# Fitting a nanobody to an AAA family ATPase

Let's begin with a glutamate. It sits on a helix, with a tyrosine one turn away and a leucine one turn the other way, in our target: an AAA family ATPase from Gammaproteobacteria. Every structure here is computed, so take each effect on binding as a prediction, not a measurement.

Target sequence: MKILYIVRGPFGTGKTEFANTISENVVSCWDYYARYGKNKYDEKLKSHADEYCRESVLNLMQENVDKIVVTNSFSKNSDLDYFYQISKNHGYDVFSLFMDNKDSTKYKRDAPEDVVLKQIINLKNNIAFHQSF

Starting nanobody: QVQLQESGGGLVQPGGSLRLSCAASGSISDRDSMGWYRQTPGNQRELVATIIFGIRIRYADSLKGRFTISRENAENTVYLQMNSLKPEDTAIYYCKYSEFRGSRRPEEYWGQGTQVTVSS

In silico complex, binder last:
């Protein structure tokens, strides 16, 4: 019943739109850039955007919300460590999902191409199957 | 340090509306949450609505559609628009401000509360 869905993928693959089909309890890291970054990726805001995601998911878990979805690039496996830890602490099962959607015109984000390329490369290098939390 | 000033409570007939406001002053952060809770006699305080980081809005499920929270960042003021009020909405409504500090425990501040009474 208590589930965290982690939706991983490069900017512009429709992660948030997909997440909204799963639950109304969606935490999108891009919402920080939308609110405080003029809807553009800004490396200077990255740590705050990531903190927003962490604190928002933790808040939902403390309220025992059944289905939570968090979206970010999550391009390295280490980006998931915090979420696995808080899920274990609060009794949530975790599912990690990769978004691969090539319709870039519909879901495009205002982010530099080199940032998106780096995300793609990192994701390709970080596909692994985990046996523990 | 944060101070909270609540206003807008009062007596209203069933089906009526009220708008609560809570102005926060002092050391205000963009890494915060503001919200409303309510308490009836003999019960614990319950969530009404909250805004996290000025972005994420959450309502108590039973109040969704009747109550609307909003935040005016220029004045660090949160509002609660309460429509279609019912006698069961009678409670003391408390403003809450929380600052997330990167530690385990956020720093929390509560208003003194404002009474809302719904009766004919």
């Amino acid at each position: 019943m208590k589930i965290l869905y982690i939706v991983r993928g490069p900017f512009g693959t429709g992660k948030t739109e997909f997440a909204n089909t799963i639950s109304e309890n969606v935490v999108s890291c891009w919402d920080y850039y939308a609110r405080y970054g003029k809807n553009k990726y800004d490396e200077k805001l990255k740590s705050h955007a990531d903190e927003y995601c962490r604190e928002s998911v933790l808040n939902l878990m403390q309220e025992n919300v059944d289905k939570i979805v968090v979206t970010n690039s999550f391009s390295k496996n280490s980006d998931l460590d915090y979420f696995y830890q808080i899920s274990k602490n609060h009794g949530y099962d975790v599912f990690s999902l990769f978004m691969d959607n090539k319709d870039s015109t519909k879901y495009k984000r205002d982010a530099p191409e080199d940032v998106v390329l780096k995300q793609i490369i990192n994701l390709k290098n970080n596909i692994a199957f985990h046996q523990s939390f | 340090q944060v101070q909270l000033q609540e206003s807008g409570g009062g007596l209203v007939q069933p089906g009526g509306s009220l708008r609560l406001s809570c102005a926060a002053s002092g050391s205000i952060s963009d890494r915060d949450s503001m919200g409303w809770y309510r308490q009836t006699p003999g019960n614990q305080r319950e969530l009404v609505a909250t805004i996290i980081f000025g972005i994420r809005i959450r309502y108590a499920d039973s109040l969704k559609g009747r109550f609307t929270i909003s935040r005016e960042n220029a004045e660090n003021t949160v509002y609660l628009q309460m429509n279609s009020l019912k006698p069961e909405d009678t409670a003391i409504y408390y403003c809450k401000y929380s600052e997330f500090r990167g530690s385990r425990r956020p720093e929390e501040y509560w208003g003194q509360g404002t009474q809302v009474t719904v009766s004919s």

Numbering runs sequentially along each chain, without an antibody scheme. Our glutamate is target E55, and at the start binder F53 and F100 lie against it. Binder R31, in CDR1, pairs with target E51, while binder I55, in CDR2, nestles among target Y32, Y36 and Y52. We compare each mutant with the baseline, the best design so far.

## 1. R31H + F53R + R104Q

With R31H + F53R + R104Q, predicted affinity rises sharply. Where binder F53 offered a ring, R53 forms salt bridges with target E51 and E55 and still touches target Y52. Binder H31 gives up the old arginine's bridge to target E51 and hydrogen-bonds to target Y32. Binder position 104, in CDR3, has no steady contact either way.

A positive charge between two glutamates is a plausible explanation, though no mutation is isolated. All three carry forward.

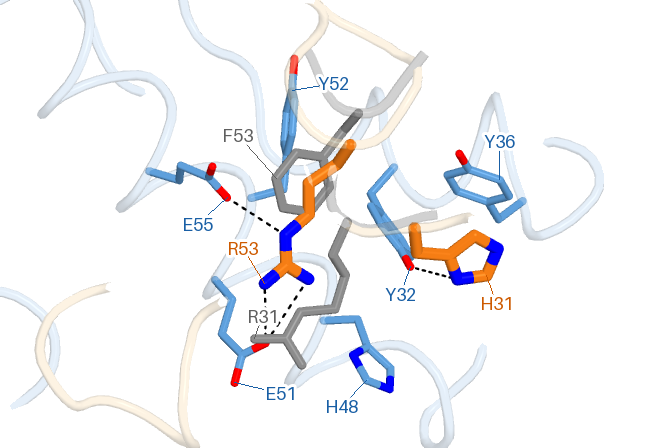
F53R and R31H, with old side chains gray and new ones orange, beside target Y32, Y36, E51, Y52 and E55 in blue. Each close-up shows one of several predicted models, with close polar atoms joined by dashes; the description keeps to bonds found in a majority of the models.

## 2. H31F + R53M + G54A

H31F + R53M + G54A comes out far behind in the prediction. The mutant cannot be placed reliably, so we reason from chemistry. Methionine cannot reproduce binder R53's salt bridges, and phenylalanine cannot supply the histidine's hydrogen bond to target Y32. The baseline stands.

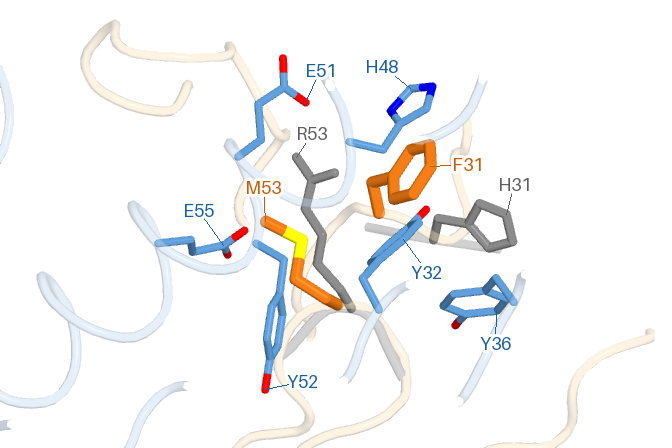
R53M and H31F, overlaid on the baseline pose, near target Y32, E51 and E55.

## 3. F100P + P106I

F100P + P106I is expected to reduce affinity greatly. In the baseline's CDR3, F100 rests against target R54 and E55, and binder P106 against target L58. Relocating a proline changes where a loop is constrained, but with no dependable pose, contacts cannot explain this result. We keep the baseline.

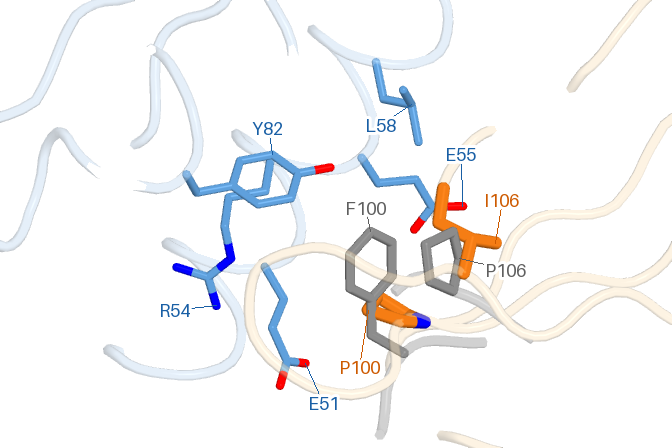
F100P and P106I, superimposed on the baseline pose, with target R54, E55 and L58.

## 4. D30N + G54P

The modelled interaction gets much weaker with D30N + G54P, and no clear pose emerges. Binder D30 only grazed target Y36, and binder G54 only grazed target R35 and Y36. Perhaps CDR2 needs glycine's backbone freedom, though the lost charge could also matter.

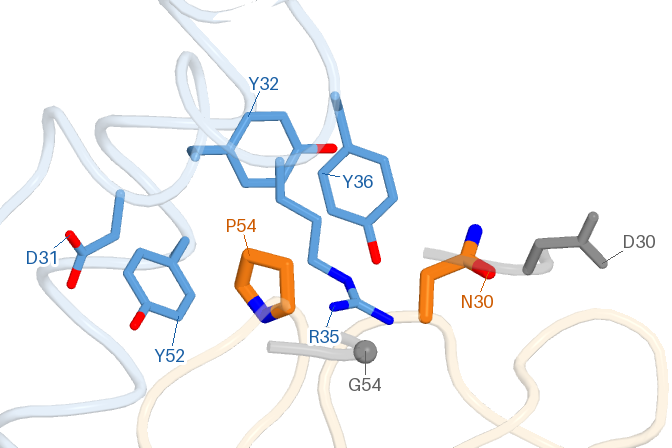
G54P and D30N beside target Y32, R35 and Y36.

## 5. R56K + P106Y

R56K + P106Y comes out ahead in the prediction. Binder P106 touched only target L58. The tyrosine spreads across target E55, L58 and N59, with backbone-mediated hydrogen bonds to target E55 and Q62. In CDR2, K56 loses the arginine's contact with target Y52 but bonds to the backbone of target E24 as well as V26.

The pose shifts: binder H31 now hydrogen-bonds to target E55, and framework Y37 to target E63. Broader coverage of the helix may explain the gain. Both mutations join the baseline.

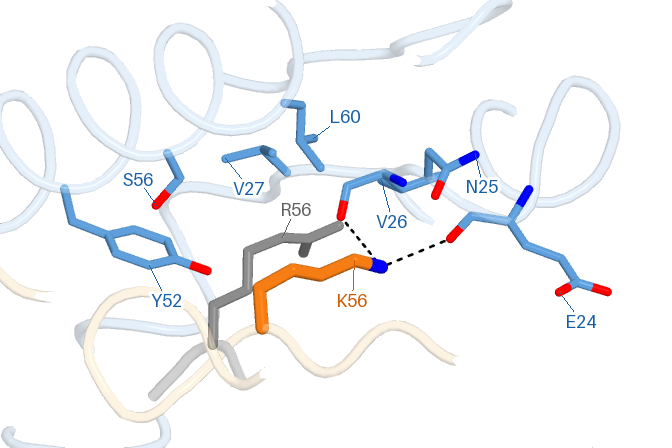
R56K alongside target E24, V26 and Y52.

## 6. R53F + Y106P

Now R53F + Y106P restores two starting residues, and predicted affinity falls steeply. In a shifted pose, binder F53 touches target Y32, E51, Y52 and E55, but the salt bridge is gone, and binder P106 holds no steady contact. The ring's packing apparently cannot offset these combined losses.

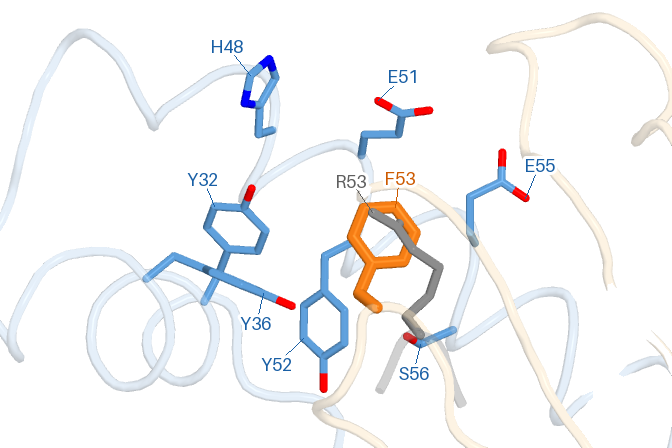
R53F among target Y32, E51, Y52 and E55.

## 7. F100P + R105S + Y106I

With F100P + R105S + Y106I, the modelled interaction gets far weaker. Binder P100 keeps target E55 but loses L58. Binder I106 touches only target L58, without the tyrosine's hydrogen bonds, and binder position 105 stays marginal. Binder H31 also loses its bond to target E55. This thinner hold on the helix may be responsible, but we cannot blame any single mutation.

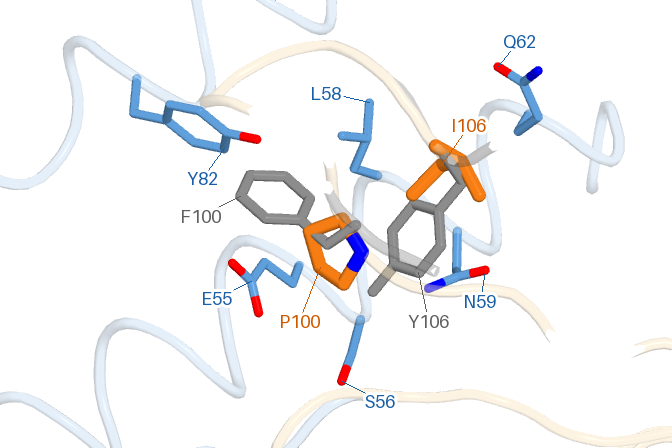
Y106I and F100P facing target E55, L58, N59 and Q62.

## 8. R58Q + S103F

R58Q + S103F lands well behind in the prediction, without a trustworthy pose. Binder R58, in CDR2, lay along target L60 and V65, while binder S103, in CDR3, had a backbone hydrogen bond with target Y82. Glutamine may lack the reach, or phenylalanine may crowd the loop.

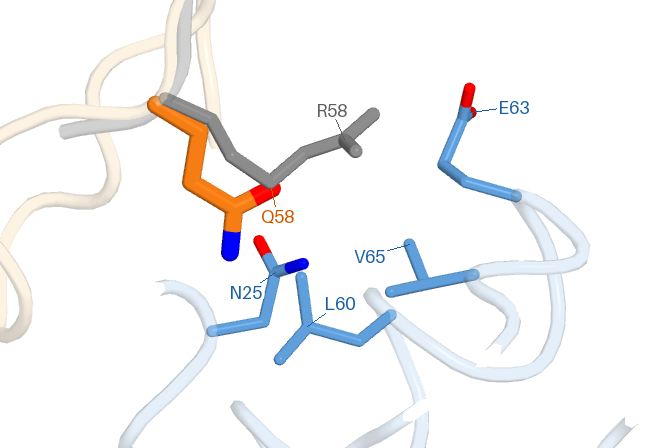
R58Q, placed on the baseline pose, near target N25, L60 and V65.

## 9. R58N + Q104V

Predicted affinity falls a long way with R58N + Q104V. Binder N58 leaves target L60 and V65 and merely brushes N25. Binder Q104 had been touching target Q85 and I86 and hydrogen-bonding to N89; valine keeps none of this, and the pose shifts. Shorter side chains seem to release both edges of the site.

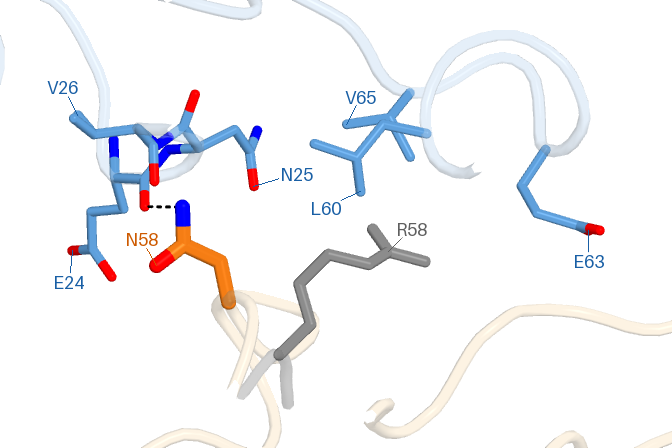
R58N with target N25, L60, E63 and V65.

## 10. H31P + I55V + Y106G

H31P + I55V + Y106G is expected to reduce affinity severely, and its placement is uncertain. Proline lacks the group that binder H31 bonded to target E55. Valine trims a side chain lying against target Y32, R35 and Y52, and glycine removes the ring covering the target helix. Any of these could contribute.

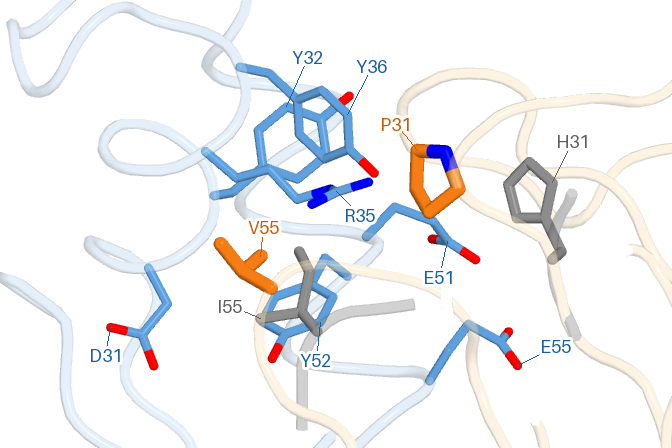
I55V and H31P near target Y32, R35, Y52 and E55.

## 11. R53K + G54L + R58D

R53K + G54L + R58D makes the modelled interaction much weaker, leaving no reliable pose. Lysine keeps the charge that paired with target E55, though with different geometry. Leucine adds bulk near target R35, and aspartate puts a short, negative side chain by hydrophobic target L60 and acidic E63, plausibly a poor match.

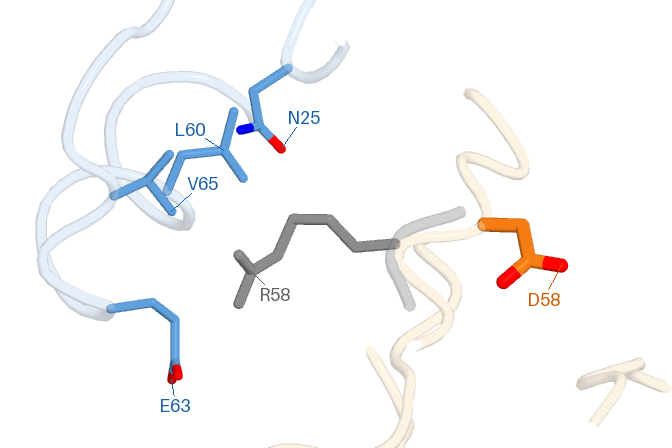
R58D, overlaid on the baseline pose, beside target L60, E63 and V65.

## 12. D32N + F100P + Y106I

D32N + F100P + Y106I is expected to enhance affinity. Binder I106 gives up the tyrosine's contacts with target E55, but covers L58, N59 and Q62 and retains the backbone hydrogen bond with Q62. Binder P100 rests on target E55. Binder position 32, in CDR1, has no steady contact before or after.

Notice that mutants 3 and 7 also carried P100 and I106. This binder differs from mutant 7 only by having N32 and R105, and from mutant 3 only by N32 and K56. Both comparisons involve a more positive net charge, which may suit this acidic site, though the contacts do not settle it. All three mutations carry forward.

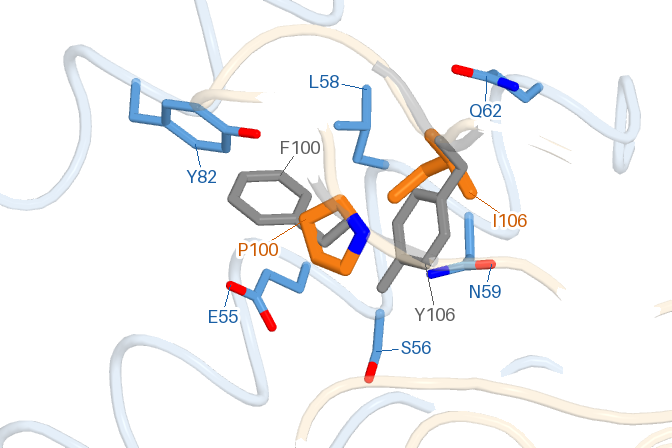
Y106I and F100P beside target E55, L58, N59 and Q62.

## 13. P100L + S103G

With P100L + S103G, predicted affinity falls sharply. Binder L100 only skims target E51 and E55, and binder G103 loses the backbone bond with target Y82. Binder H31 also lets go of target E51 and E55. Both mutations free the backbone, so a looser CDR3 is one possible cause.

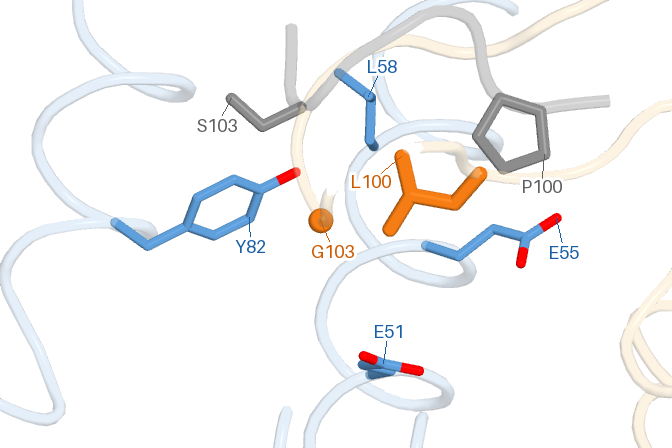
P100L and S103G near target E51, E55, L58 and Y82.

## 14. I55L + R105K + E108K

I55L + R105K + E108K trails far behind in the prediction and has no convincing pose. Binder I55 fitted among target D31, Y32, R35, Y36 and Y52, where leucine's different branching may fit poorly. Binder R105 made only glancing contact. Binder E108 sat near target E63, so reversing its charge looks attractive, yet added positive charge is evidently not enough here.

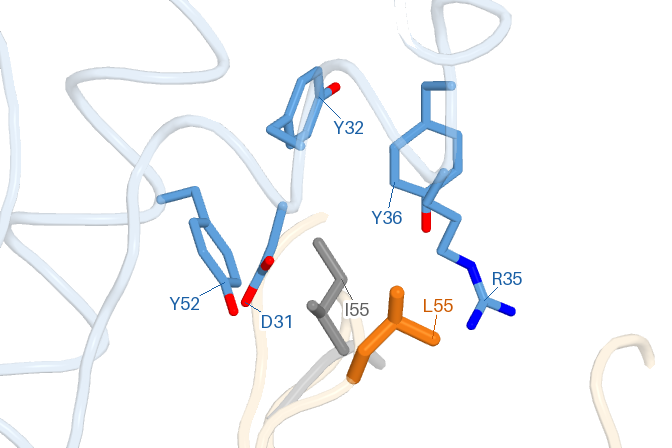
I55L among target D31, Y32, R35, Y36 and Y52.

## 15. I52K + R58Y + Q104P

The modelled interaction weakens greatly with I52K + R58Y + Q104P, and the nanobody adopts a different pose. Binder I52, in CDR2, sat against target S56, N59 and L60; lysine just grazes target E24. Binder Y58 bonds to target E24 instead of N25, and binder P104 leaves target Q85 and N89 for Y52 and E55. A charge at a hydrophobic contact may help drive the rearrangement.

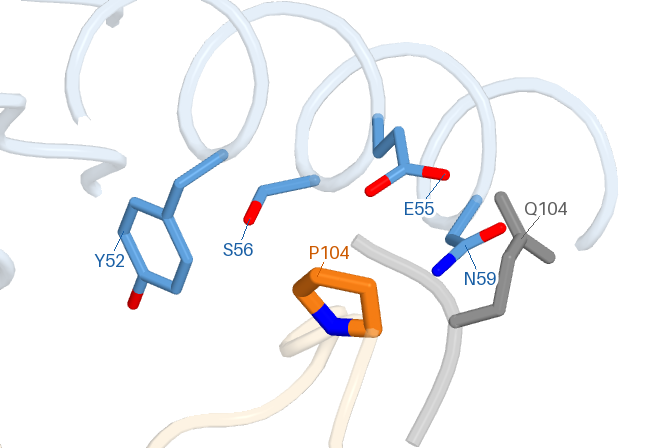
Q104P, with the old binder overlaid on the new pose, near target Y52 and E55.

## 16. R58W + S103Y + I106Y

R58W + S103Y + I106Y is expected to reduce affinity substantially. Binder W58 keeps target L60 but loses the hydrogen bond to N25. Binder Y103 loses the bond with target Y82, and binder Y106 reaches only target E55 as the pose shifts. Since Y106 was accommodated in mutant 5, the likelier trouble is the combined bulk or the changed loop around it.

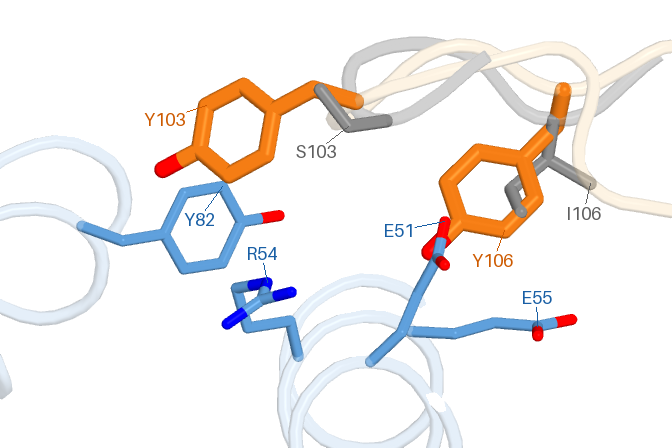
I106Y and S103Y, with the old binder superimposed on the new pose, beside target R54, E55 and Y82.

## What this target wants

The best design is mutant 12, whose predicted affinity is far above the start's and whose interface is modelled with confidence. Relative to the start, it carries R31H + D32N + F53R + R56K + F100P + R104Q + P106I.

Final sequence: QVQLQESGGGLVQPGGSLRLSCAASGSISDHNSMGWYRQTPGNQRELVATIIRGIKIRYADSLKGRFTISRENAENTVYLQMNSLKPEDTAIYYCKYSEPRGSQRIEEYWGQGTQVTVSS

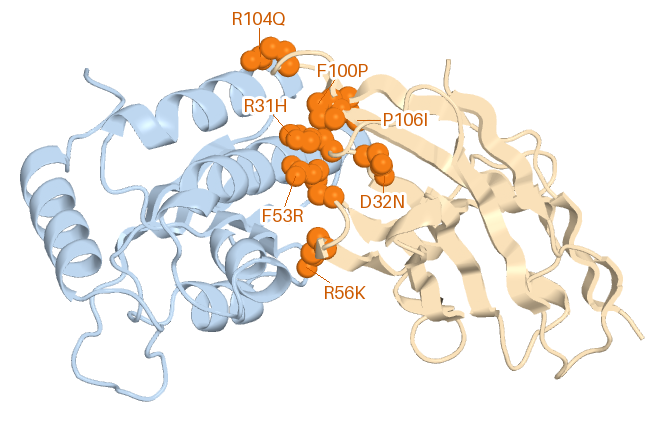
The final complex, with the target pale blue, the binder pale orange and side chains that differ from the start as orange spheres.

Because mutations came in groups, these lessons are inferences. Around target E55, the predictions favor a positive charge and a hydrogen-bonding partner, supplied by binder R53 and H31. Nearby they favor hydrophobic packing: binder I55 among the target's tyrosines, binder I52 against target L60, and isoleucine or tyrosine at binder 106, depending on context, over target L58 and N59.

At the edges, they favor long polar side chains. Binder K56 reaches the backbone of target E24 and V26, binder R58 spans target N25 and L60, and binder Q104 bonds to target Q85 and N89.

They disfavor combinations that strip the charge from binder R53, put one at I52, or replace R58 or the small loop residues G54 and S103. And judge CDR3 with the rest of the binder in view: P100 and I106 come out ahead in the prediction only alongside N32, K56 and R105.